Redesigning an antibody Fv against a Lactobacillales domain protein

The surface this Fv covers on its target, a domain protein from Lactobacillales, takes in the end of a helix, the loop that follows it, and a glutamate-rich stretch near the C-terminus. Both the structures and the effects of changes on binding are computed, not measured.

Target sequence: MTTDVEKQDVTTVFWTNVEWHLENKGWTWRNAFGYQGSIYKQKQSNISLAKVQEVATKLGIDDYAILFEEIPEIREVSK

Starting Fv: VH: EVQLVQSGAEVKKPGESLKISCKGSGYRFAIYNLGWVRQMPGKGLEWMGIIHLGDLETRYSPSFQGQVTISADKSITTAYLQWSSLKASDTAMYYCARAFGKRALDYWGQGTLVTVSS VL: DIVMTQTPLSSPVTLGQPASISCRSSQSLDHDDDETYLSWLQQRPGQPPRLLIYDISKRASGVPDRFSGSGAGTDFTLKISRVEAEDVGVYYCMQFQRLTATFGGGTKVEIK

Co-folded model of the target and the binder:
Amino acid sequence: MTTDVEKQDVTTVFWTNVEWHLENKGWTWRNAFGYQGSIYKQKQSNISLAKVQEVATKLGIDDYAILFEEIPEIREVSK
Amino acid sequence: EVQLVQSGAEVKKPGESLKISCKGSGYRFAIYNLGWVRQMPGKGLEWMGIIHLGDLETRYSPSFQGQVTISADKSITTAYLQWSSLKASDTAMYYCARAFGKRALDYWGQGTLVTVSS
Amino acid sequence: DIVMTQTPLSSPVTLGQPASISCRSSQSLDHDDDETYLSWLQQRPGQPPRLLIYDISKRASGVPDRFSGSGAGTDFTLKISRVEAEDVGVYYCMQFQRLTATFGGGTKVEIK
Repeated sequence: MTTDVEKQDVTTVFWTNVEWHLENKGWTWRNAFGYQGSIYKQKQSNISLAKVQEVATKLGIDDYAILFEEIPEIREVSK
Repeated sequence: EVQLVQSGAEVKKPGESLKISCKGSGYRFAIYNLGWVRQMPGKGLEWMGIIHLGDLETRYSPSFQGQVTISADKSITTAYLQWSSLKASDTAMYYCARAFGKRALDYWGQGTLVTVSS
Repeated sequence: DIVMTQTPLSSPVTLGQPASISCRSSQSLDHDDDETYLSWLQQRPGQPPRLLIYDISKRASGVPDRFSGSGAGTDFTLKISRVEAEDVGVYYCMQFQRLTATFGGGTKVEIK
């Protein structure tokens, strides 16, 4: 069982932001990344600079910094 | 505080062009989608289309494809809805709304009333 | 292509009593890989629409807990447990599949 204590680390922020951008484009994890998509969706996969470049290119992102900034709306919880 | 502020009401004649605006503030404009919704007098809501503010790609409802142009200028955090030649049937209230992904339209502009009459 | 049908068209309700609004889609909104993007909007007289519920049952910020959403497949419901005077207006369901929205025709809630 994993806790939410580390949900703000850089790896989690990166993959969470990737999910945000996939949703904005109407893409699924599978159609963006194939079978690896189910693994990346867990938001714990290691990231190399090459992976960041590959993902940013796929998403059409030229300002890589946005993939590392927390997005407040993602953490918003409605009761 | 997230706000979407639309340009003021317009009174136009058929055949005239028009461009109305929606300025976003209080959030990072380029990482959201923005949609346009028409409401004809006394009627319900109609989807017009959406723009992805990060890459400026647009997607139109089939009913509005070729009828309007959706665009944006990221440098002034403003989206636009544009007609090259208005018709009387374009008389309506037009809303912009922020989309967060494909989930919902969470913030709405105040509306721009467009009246097209001879 | 997805048609959203709301019933009733008008719902006069005694103050303090519950109201229930139904929305039916022309095809299932269930999806193996995604959430079901079904939301509810409120439009008070003379005002722009306001988000009430998203993802079927999640209340938007500032929405009172007397509003609740439920459903699956093709059938969805918005309930107001105790209608207040400020709840007067038109309610719309909305689906947002493939970044193309369609709205229900609206349900007018009014105090009788």

Numbering runs sequentially along each chain. Binder residues are marked VH or VL, and all others belong to the target. At the start, CDR-H1 sits against target Trp20, His21 and Asn24, while salt bridges reach Glu23, Lys25, Glu69 and Glu73. Each mutant is built on and compared with the reference, meaning the best design so far.

1. VL Asp33 to Pro is predicted to be neutral, so the starting design remains the reference. This CDR-L1 aspartate only grazes target Thr28, and the proline makes no lasting contact. Elsewhere, VH Phe100 gains packing against Glu73, while the VH Gly101 backbone loses its hydrogen bond to Asn24.

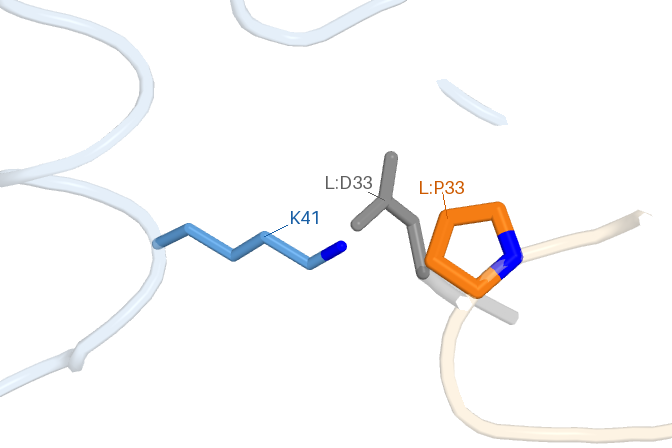
VL Asp33 to Pro near target Lys41, with the old binder laid onto the new pose, the old side chain gray, the new one orange and the target blue. Dashes in these pictures mark polar contacts in a single prediction; the text follows the consensus of the predictions, so the two can differ.

2. VH Gly101 to Tyr with VL Leu99 to Val ranks worse and is dropped. In CDR-H3, the tyrosine lacks the glycine's backbone hydrogen bond to target Asn24 and merely brushes Trp20. In CDR-L3, the shorter valine loses the leucine's packing against Lys25 and Gly26. Either could be responsible, and new contacts elsewhere, including a salt bridge from VH Glu57 to Lys25, do not compensate.

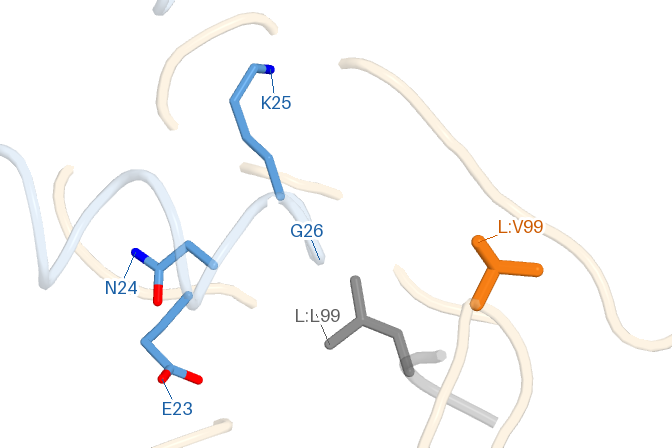
VL Leu99 to Val beside target Glu23, Asn24, Lys25 and Gly26.

3. VH Asp55 to Pro with VH Gly101 to Asp gives a large predicted loss. The original residues supply a salt bridge to target Lys25 and a backbone hydrogen bond to Asn24, respectively. The mutant cannot be placed reliably, so any explanation is tentative: proline may distort CDR-H2, or the new carboxylate may be repelled by Glu23.

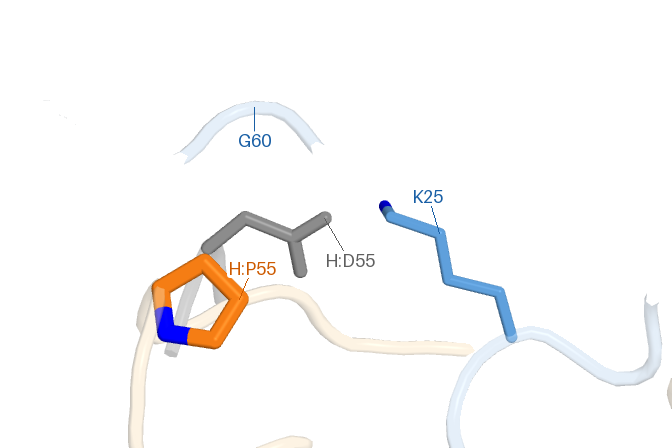
VH Asp55 to Pro with target Lys25 and Gly60.

4. VL Leu99 to Ser is predicted to be deleterious. Like valine, serine fails to maintain contact with target Lys25 and Gly26, and VH Tyr32 also loses its packing against Glu73. Since this replacement comes alone, it suggests that leucine's nonpolar reach is useful for covering the target loop.

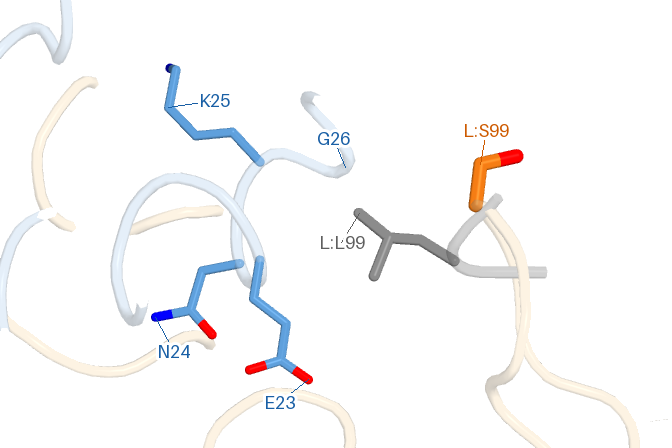
VL Leu99 to Ser facing target Glu23 through Gly26.

5. VH Arg28 to Ile with VH Arg59 to Trp ranks level with the reference and is not kept. Isoleucine trades a salt bridge with target Glu69 for packing on the same residue, while tryptophan lies against Lys25, which VH Arg59 scarcely reaches. The pose shifts, taking VH Tyr32 from Glu73 to Pro72 and letting VH His52 hydrogen-bond to His21. The gains and losses appear to cancel.

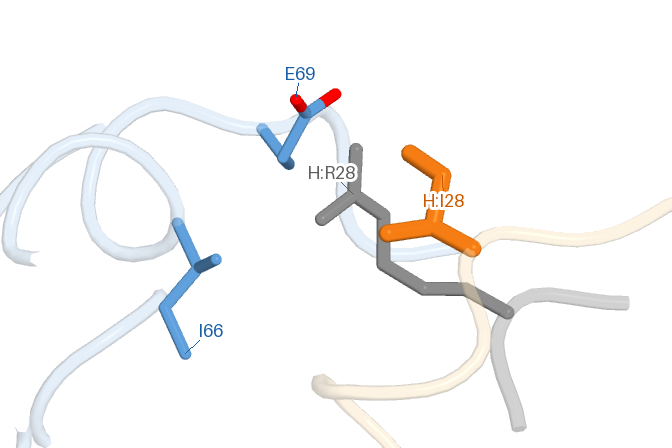
VH Arg28 to Ile near target Ile66 and Glu69.

6. VH Tyr32 to Gly with VH Asn33 to Leu ranks worse. In the reference, the tyrosine rests against target Trp20 and Glu73 and hydrogen-bonds to the latter, while the asparagine bonds to the Asn24 backbone. The mutant's pose is uncertain, but glycine has no ring and leucine no polar side-chain group, so neither is likely to reproduce those interactions.

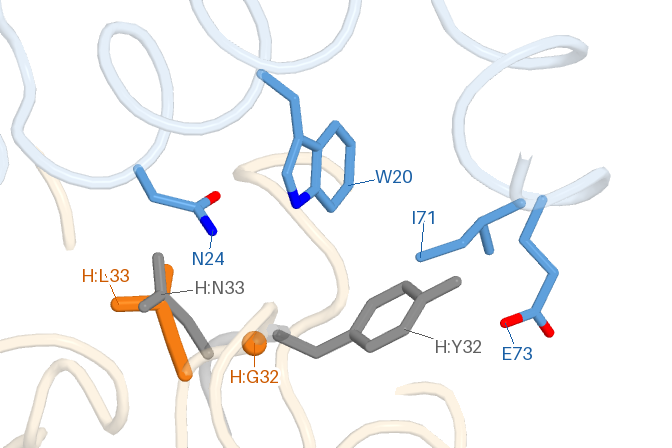
VH Tyr32 to Gly and VH Asn33 to Leu with target Trp20, Asn24, Ile71 and Glu73.

7. VL Asp33 to Asn is predicted to be beneficial and becomes the reference. The residue stays peripheral, skimming target Lys41 instead of Thr28. The pose shifts, adding VH Phe100 packing against Glu73 but removing the VH Gly101 bond to Asn24 and the VL Leu99 contact with Gly26. These contacts do not explain the gain, nor does charge removal alone, since proline here is neutral.

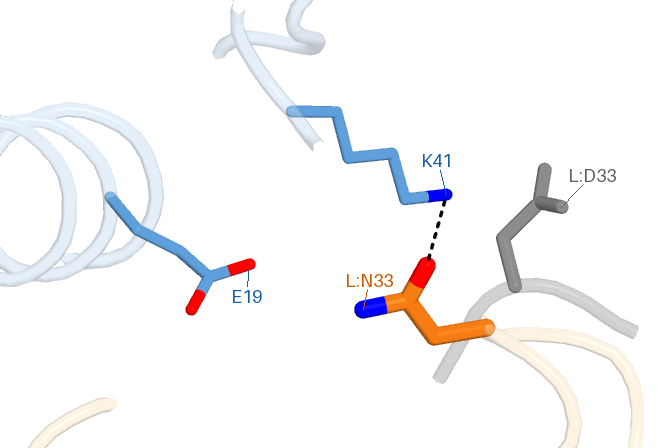
VL Asp33 to Asn with target Glu19 and Lys41, the old binder superposed on the new pose.

8. VH Arg28 to Glu with VH Gly101 to Ser is a predicted loss. Serine adds packing against target Trp20 and hydrogen bonds to Glu23 and, through its backbone, Asn24. Glutamate gives up the arginine's contact with Ile66 and salt bridge to Glu69. Reversing a charge beside an acidic residue is the likelier cause, although the pair does not isolate it.

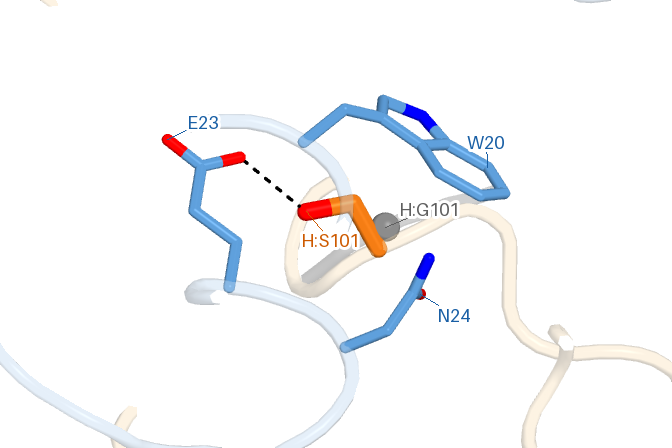
VH Gly101 to Ser among target Trp20, Glu23 and Asn24.

9. VH Ile31 to Asp ranks worse. The backbone hydrogen bonds to target Trp20 and Asn24 survive, but the packing against His21 and Ile66 disappears. A carboxylate is costly to remove from water, and it probably gets too little in return on this partly nonpolar patch.

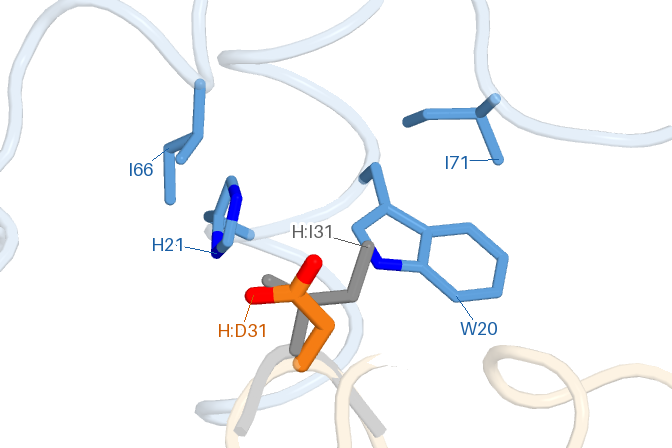
VH Ile31 to Asp with target Trp20, His21, Ile66 and Ile71.

10. VH Gly54 to Ile with VH Phe100 to Gly ranks better, and both are carried forward. Isoleucine gives CDR-H2 new packing against target His21 and Ile61. Removing the phenyl ring sacrifices packing with Trp20 and Pro72 through Ile74, yet the pose shifts and VH Gly101 regains its bond to Asn24. The benefit could come from the new hydrophobic contact, from room to settle differently, or from both.

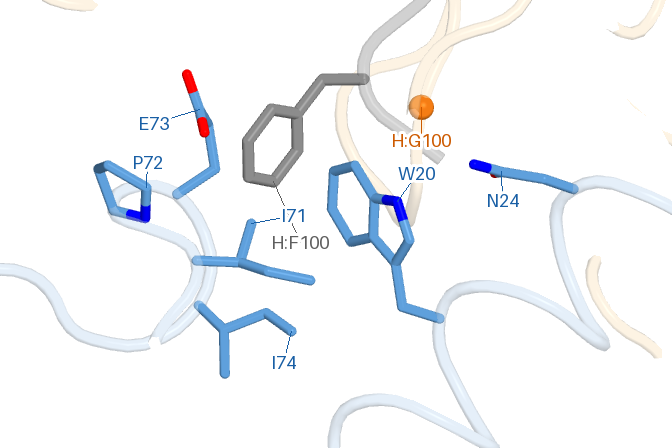
VH Phe100 to Gly with target Trp20, Asn24 and Ile71 through Ile74.

11. VH His52 to Asn with VH Gly100 to Thr brings a predicted gain and is the new reference. Where histidine leans on target Asn24 and Lys25, asparagine hydrogen-bonds to the Asn24 backbone. Threonine restores packing against Trp20 with much less bulk than phenylalanine. An amide suits the exposed backbone at a helix end, but either replacement could account for the result.

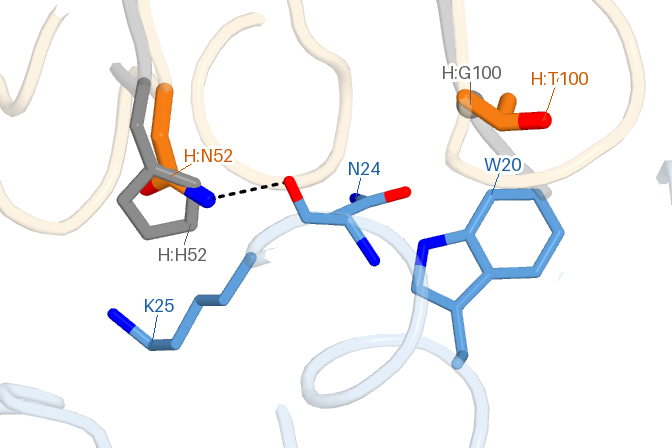
VH His52 to Asn and VH Gly100 to Thr around target Trp20, Asn24 and Lys25.

12. VH Gly101 to Thr is predicted to be neutral, leaving the reference unchanged. Packing against target Trp20 and Glu23 replaces the backbone hydrogen bond to Asn24. Meanwhile VH Thr100 loses Trp20 and VH Arg28 loses a salt bridge to Asp63, so contact seems merely redistributed.

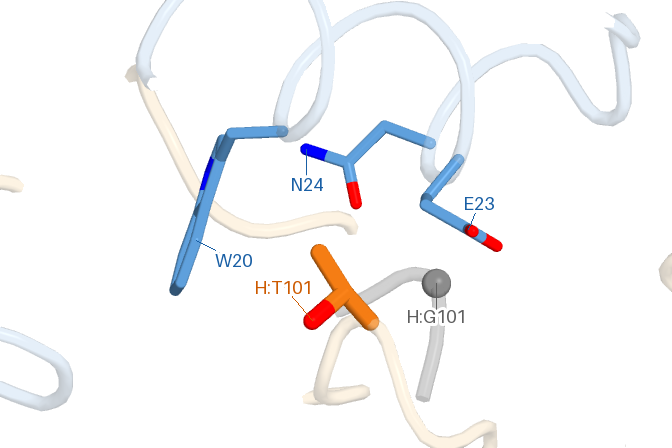
VH Gly101 to Thr next to target Trp20, Glu23 and Asn24.

13. VL Tyr54 to Phe with VL Lys58 to Phe ranks about the same and is set aside. Neither original residue, in the framework and CDR-L2 respectively, holds a contact with the target. Both new rings meet target Arg75, and VL Phe54 also reaches Ile74. Extra packing at this edge of the site apparently adds little.

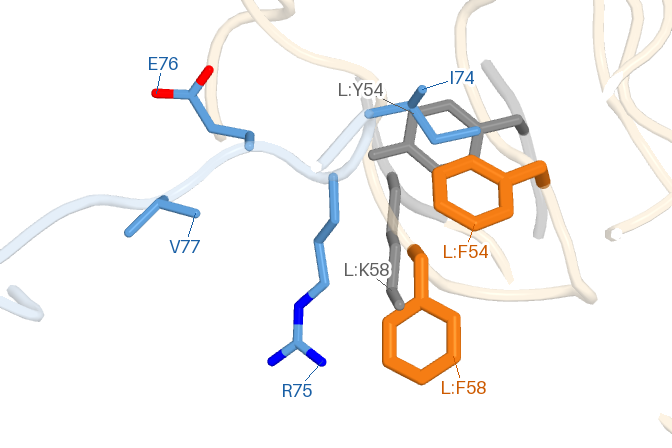
VL Tyr54 to Phe and VL Lys58 to Phe alongside target Ile74 through Val77.

14. VH Ile31 to Asn with VH Gly101 to Pro is predicted to be beneficial, and both enter the reference. Asparagine keeps the backbone bonds to target Trp20 and Asn24 and the contact with Ile71, loses Ile66, and hydrogen-bonds to His21. Unlike aspartate, it is uncharged and its side chain can donate a hydrogen bond. Proline exchanges the glycine's bond to Asn24 for packing against Glu23 and may stiffen CDR-H3. Their separate contributions are unknown.

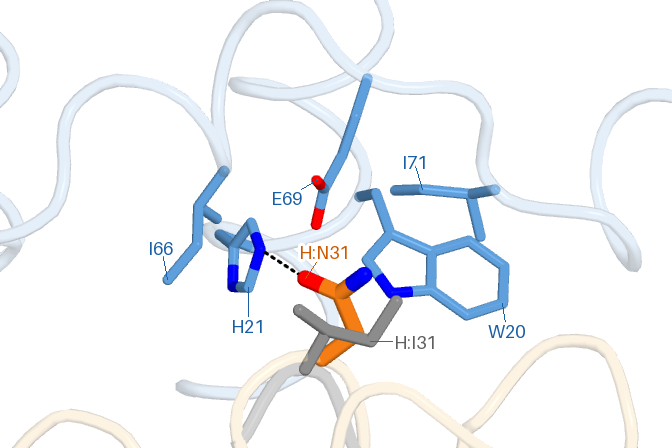
VH Ile31 to Asn with target Trp20, His21, Ile66, Glu69 and Ile71.

15. VH Thr100 to Ile with VH Arg103 to Ser leaves the ranking essentially unchanged and is not adopted. Isoleucine sits against target Trp20 as threonine does. Serine loses the arginine's contact with Glu73 and salt bridge to Glu76, while VH Pro101 and VH Lys102 gain packing on Trp20 and Glu23, respectively. That salt bridge is probably either minor or compensated.

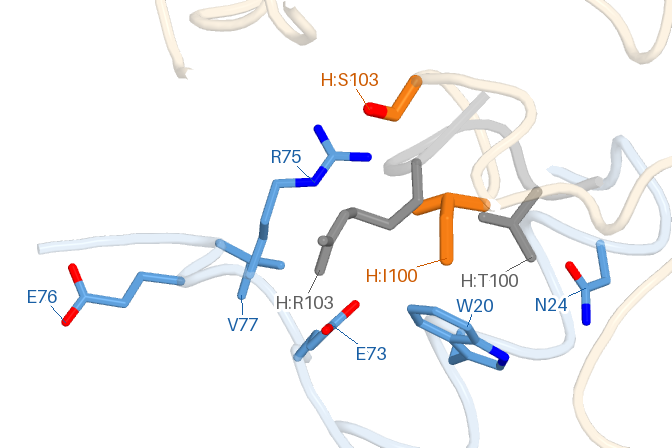
VH Thr100 to Ile and VH Arg103 to Ser with target Trp20, Asn24, Glu73 and Glu76.

16. VH Ala30 to Leu with VH Asp55 to Leu is predicted to be neutral, and the reference stands. VH Leu30 packs against target Ile66, which alanine hardly reaches. VH Leu55 swaps the salt bridge to Lys25 for packing on Lys25 and Trp27. Lysine has a long hydrocarbon stem beneath its charge, which may let it accept either kind of partner.

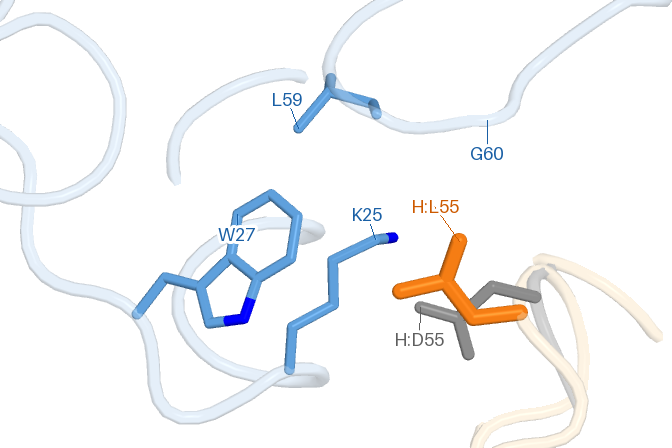
VH Asp55 to Leu near target Lys25, Trp27, Leu59 and Gly60.

17. VH Asn31 to Asp with VH Asn52 to Arg ranks far worse. Aspartate retains the backbone bonds and touches target His21, but no longer hydrogen-bonds to it. VH Asn52 is only in marginal contact in this reference; arginine bonds to the Lys25 backbone but brings positive charge close to that lysine, and VH Arg59 loses its own bond there. Both replacements plausibly hurt, given that VH Asp31 is also unfavorable in mutant 9.

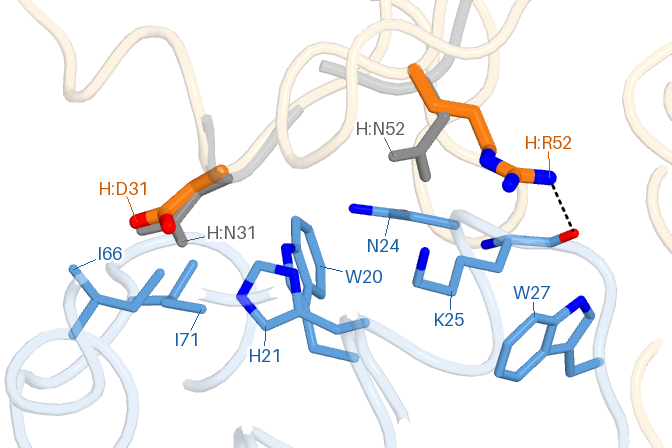
VH Asn31 to Asp and VH Asn52 to Arg with target Trp20, His21, Asn24 and Lys25.

18. VH Thr100 to Ala shows no clear predicted gain or loss, so threonine stays. Alanine still contacts target Trp20, and VH Pro101 gains packing against Trp20 and Asn24, while VH Asn31 loses Ile71. A methyl group seems sufficient in this setting.

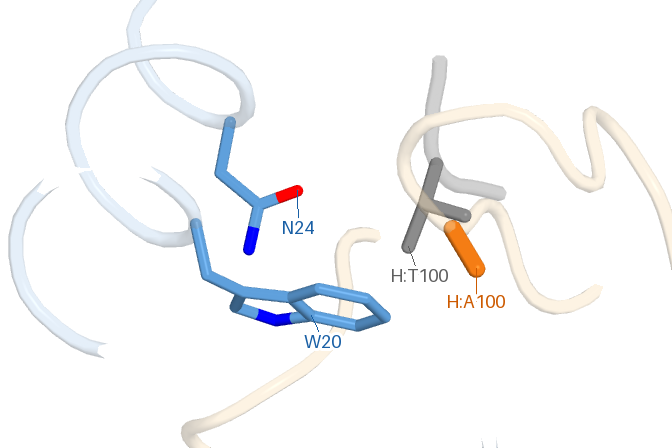
VH Thr100 to Ala beside target Trp20 and Asn24.

The best design overall is mutant 14, which ranks far better than the start and has a confidently predicted interface. Relative to the starting Fv, it carries VH Ile31 to Asn, VH His52 to Asn, VH Gly54 to Ile, VH Phe100 to Thr, VH Gly101 to Pro and VL Asp33 to Asn.

Final Fv: VH: EVQLVQSGAEVKKPGESLKISCKGSGYRFANYNLGWVRQMPGKGLEWMGIINLIDLETRYSPSFQGQVTISADKSITTAYLQWSSLKASDTAMYYCARATPKRALDYWGQGTLVTVSS VL: DIVMTQTPLSSPVTLGQPASISCRSSQSLDHDNDETYLSWLQQRPGQPPRLLIYDISKRASGVPDRFSGSGAGTDFTLKISRVEAEDVGVYYCMQFQRLTATFGGGTKVEIK

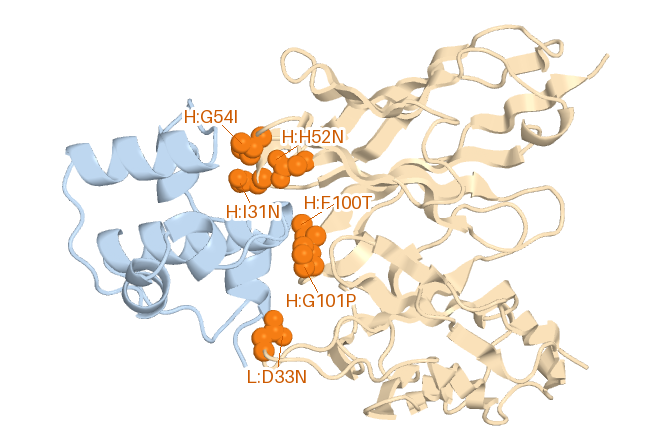
The whole final complex, with the target pale blue, the binder pale orange and side chains that differ from the start as orange spheres.

For this target, the predictions favor a binder centered on the helix end at Trp20, His21 and Asn24. Uncharged hydrogen-bonding residues suit it, namely VH Asn31, VH Asn33 and the more marginal VH Asn52, with aromatic VH Tyr32 spanning Trp20 and Glu73. Nonpolar side chains flank this center: VH Ile54 against His21, Gly60 and Ile61, VH Pro101 against Glu23, and VL Leu99 across Asn24 to Gly26. At VH position 100, alanine, threonine and isoleucine all reach Trp20. Asparagine is preferred at VL position 33, for unclear reasons.

The acidic rim is met by positive side chains, with VH Arg28 at Asp63 and Glu69, VH Arg98 at Glu73 and VH Lys102 at Glu23. Some salt bridges look negotiable, since paired mutants lose those of VH Arg28, VH Asp55 or VH Arg103 without a predicted penalty.

The clearest things to avoid are aspartate at VH position 31 and shortening VL Leu99. On the weaker evidence of paired replacements, the predictions also disfavor acidic residues at VH positions 28 and 101, arginine at VH position 52, proline at VH position 55, and giving up VH Tyr32 and VH Asn33 together.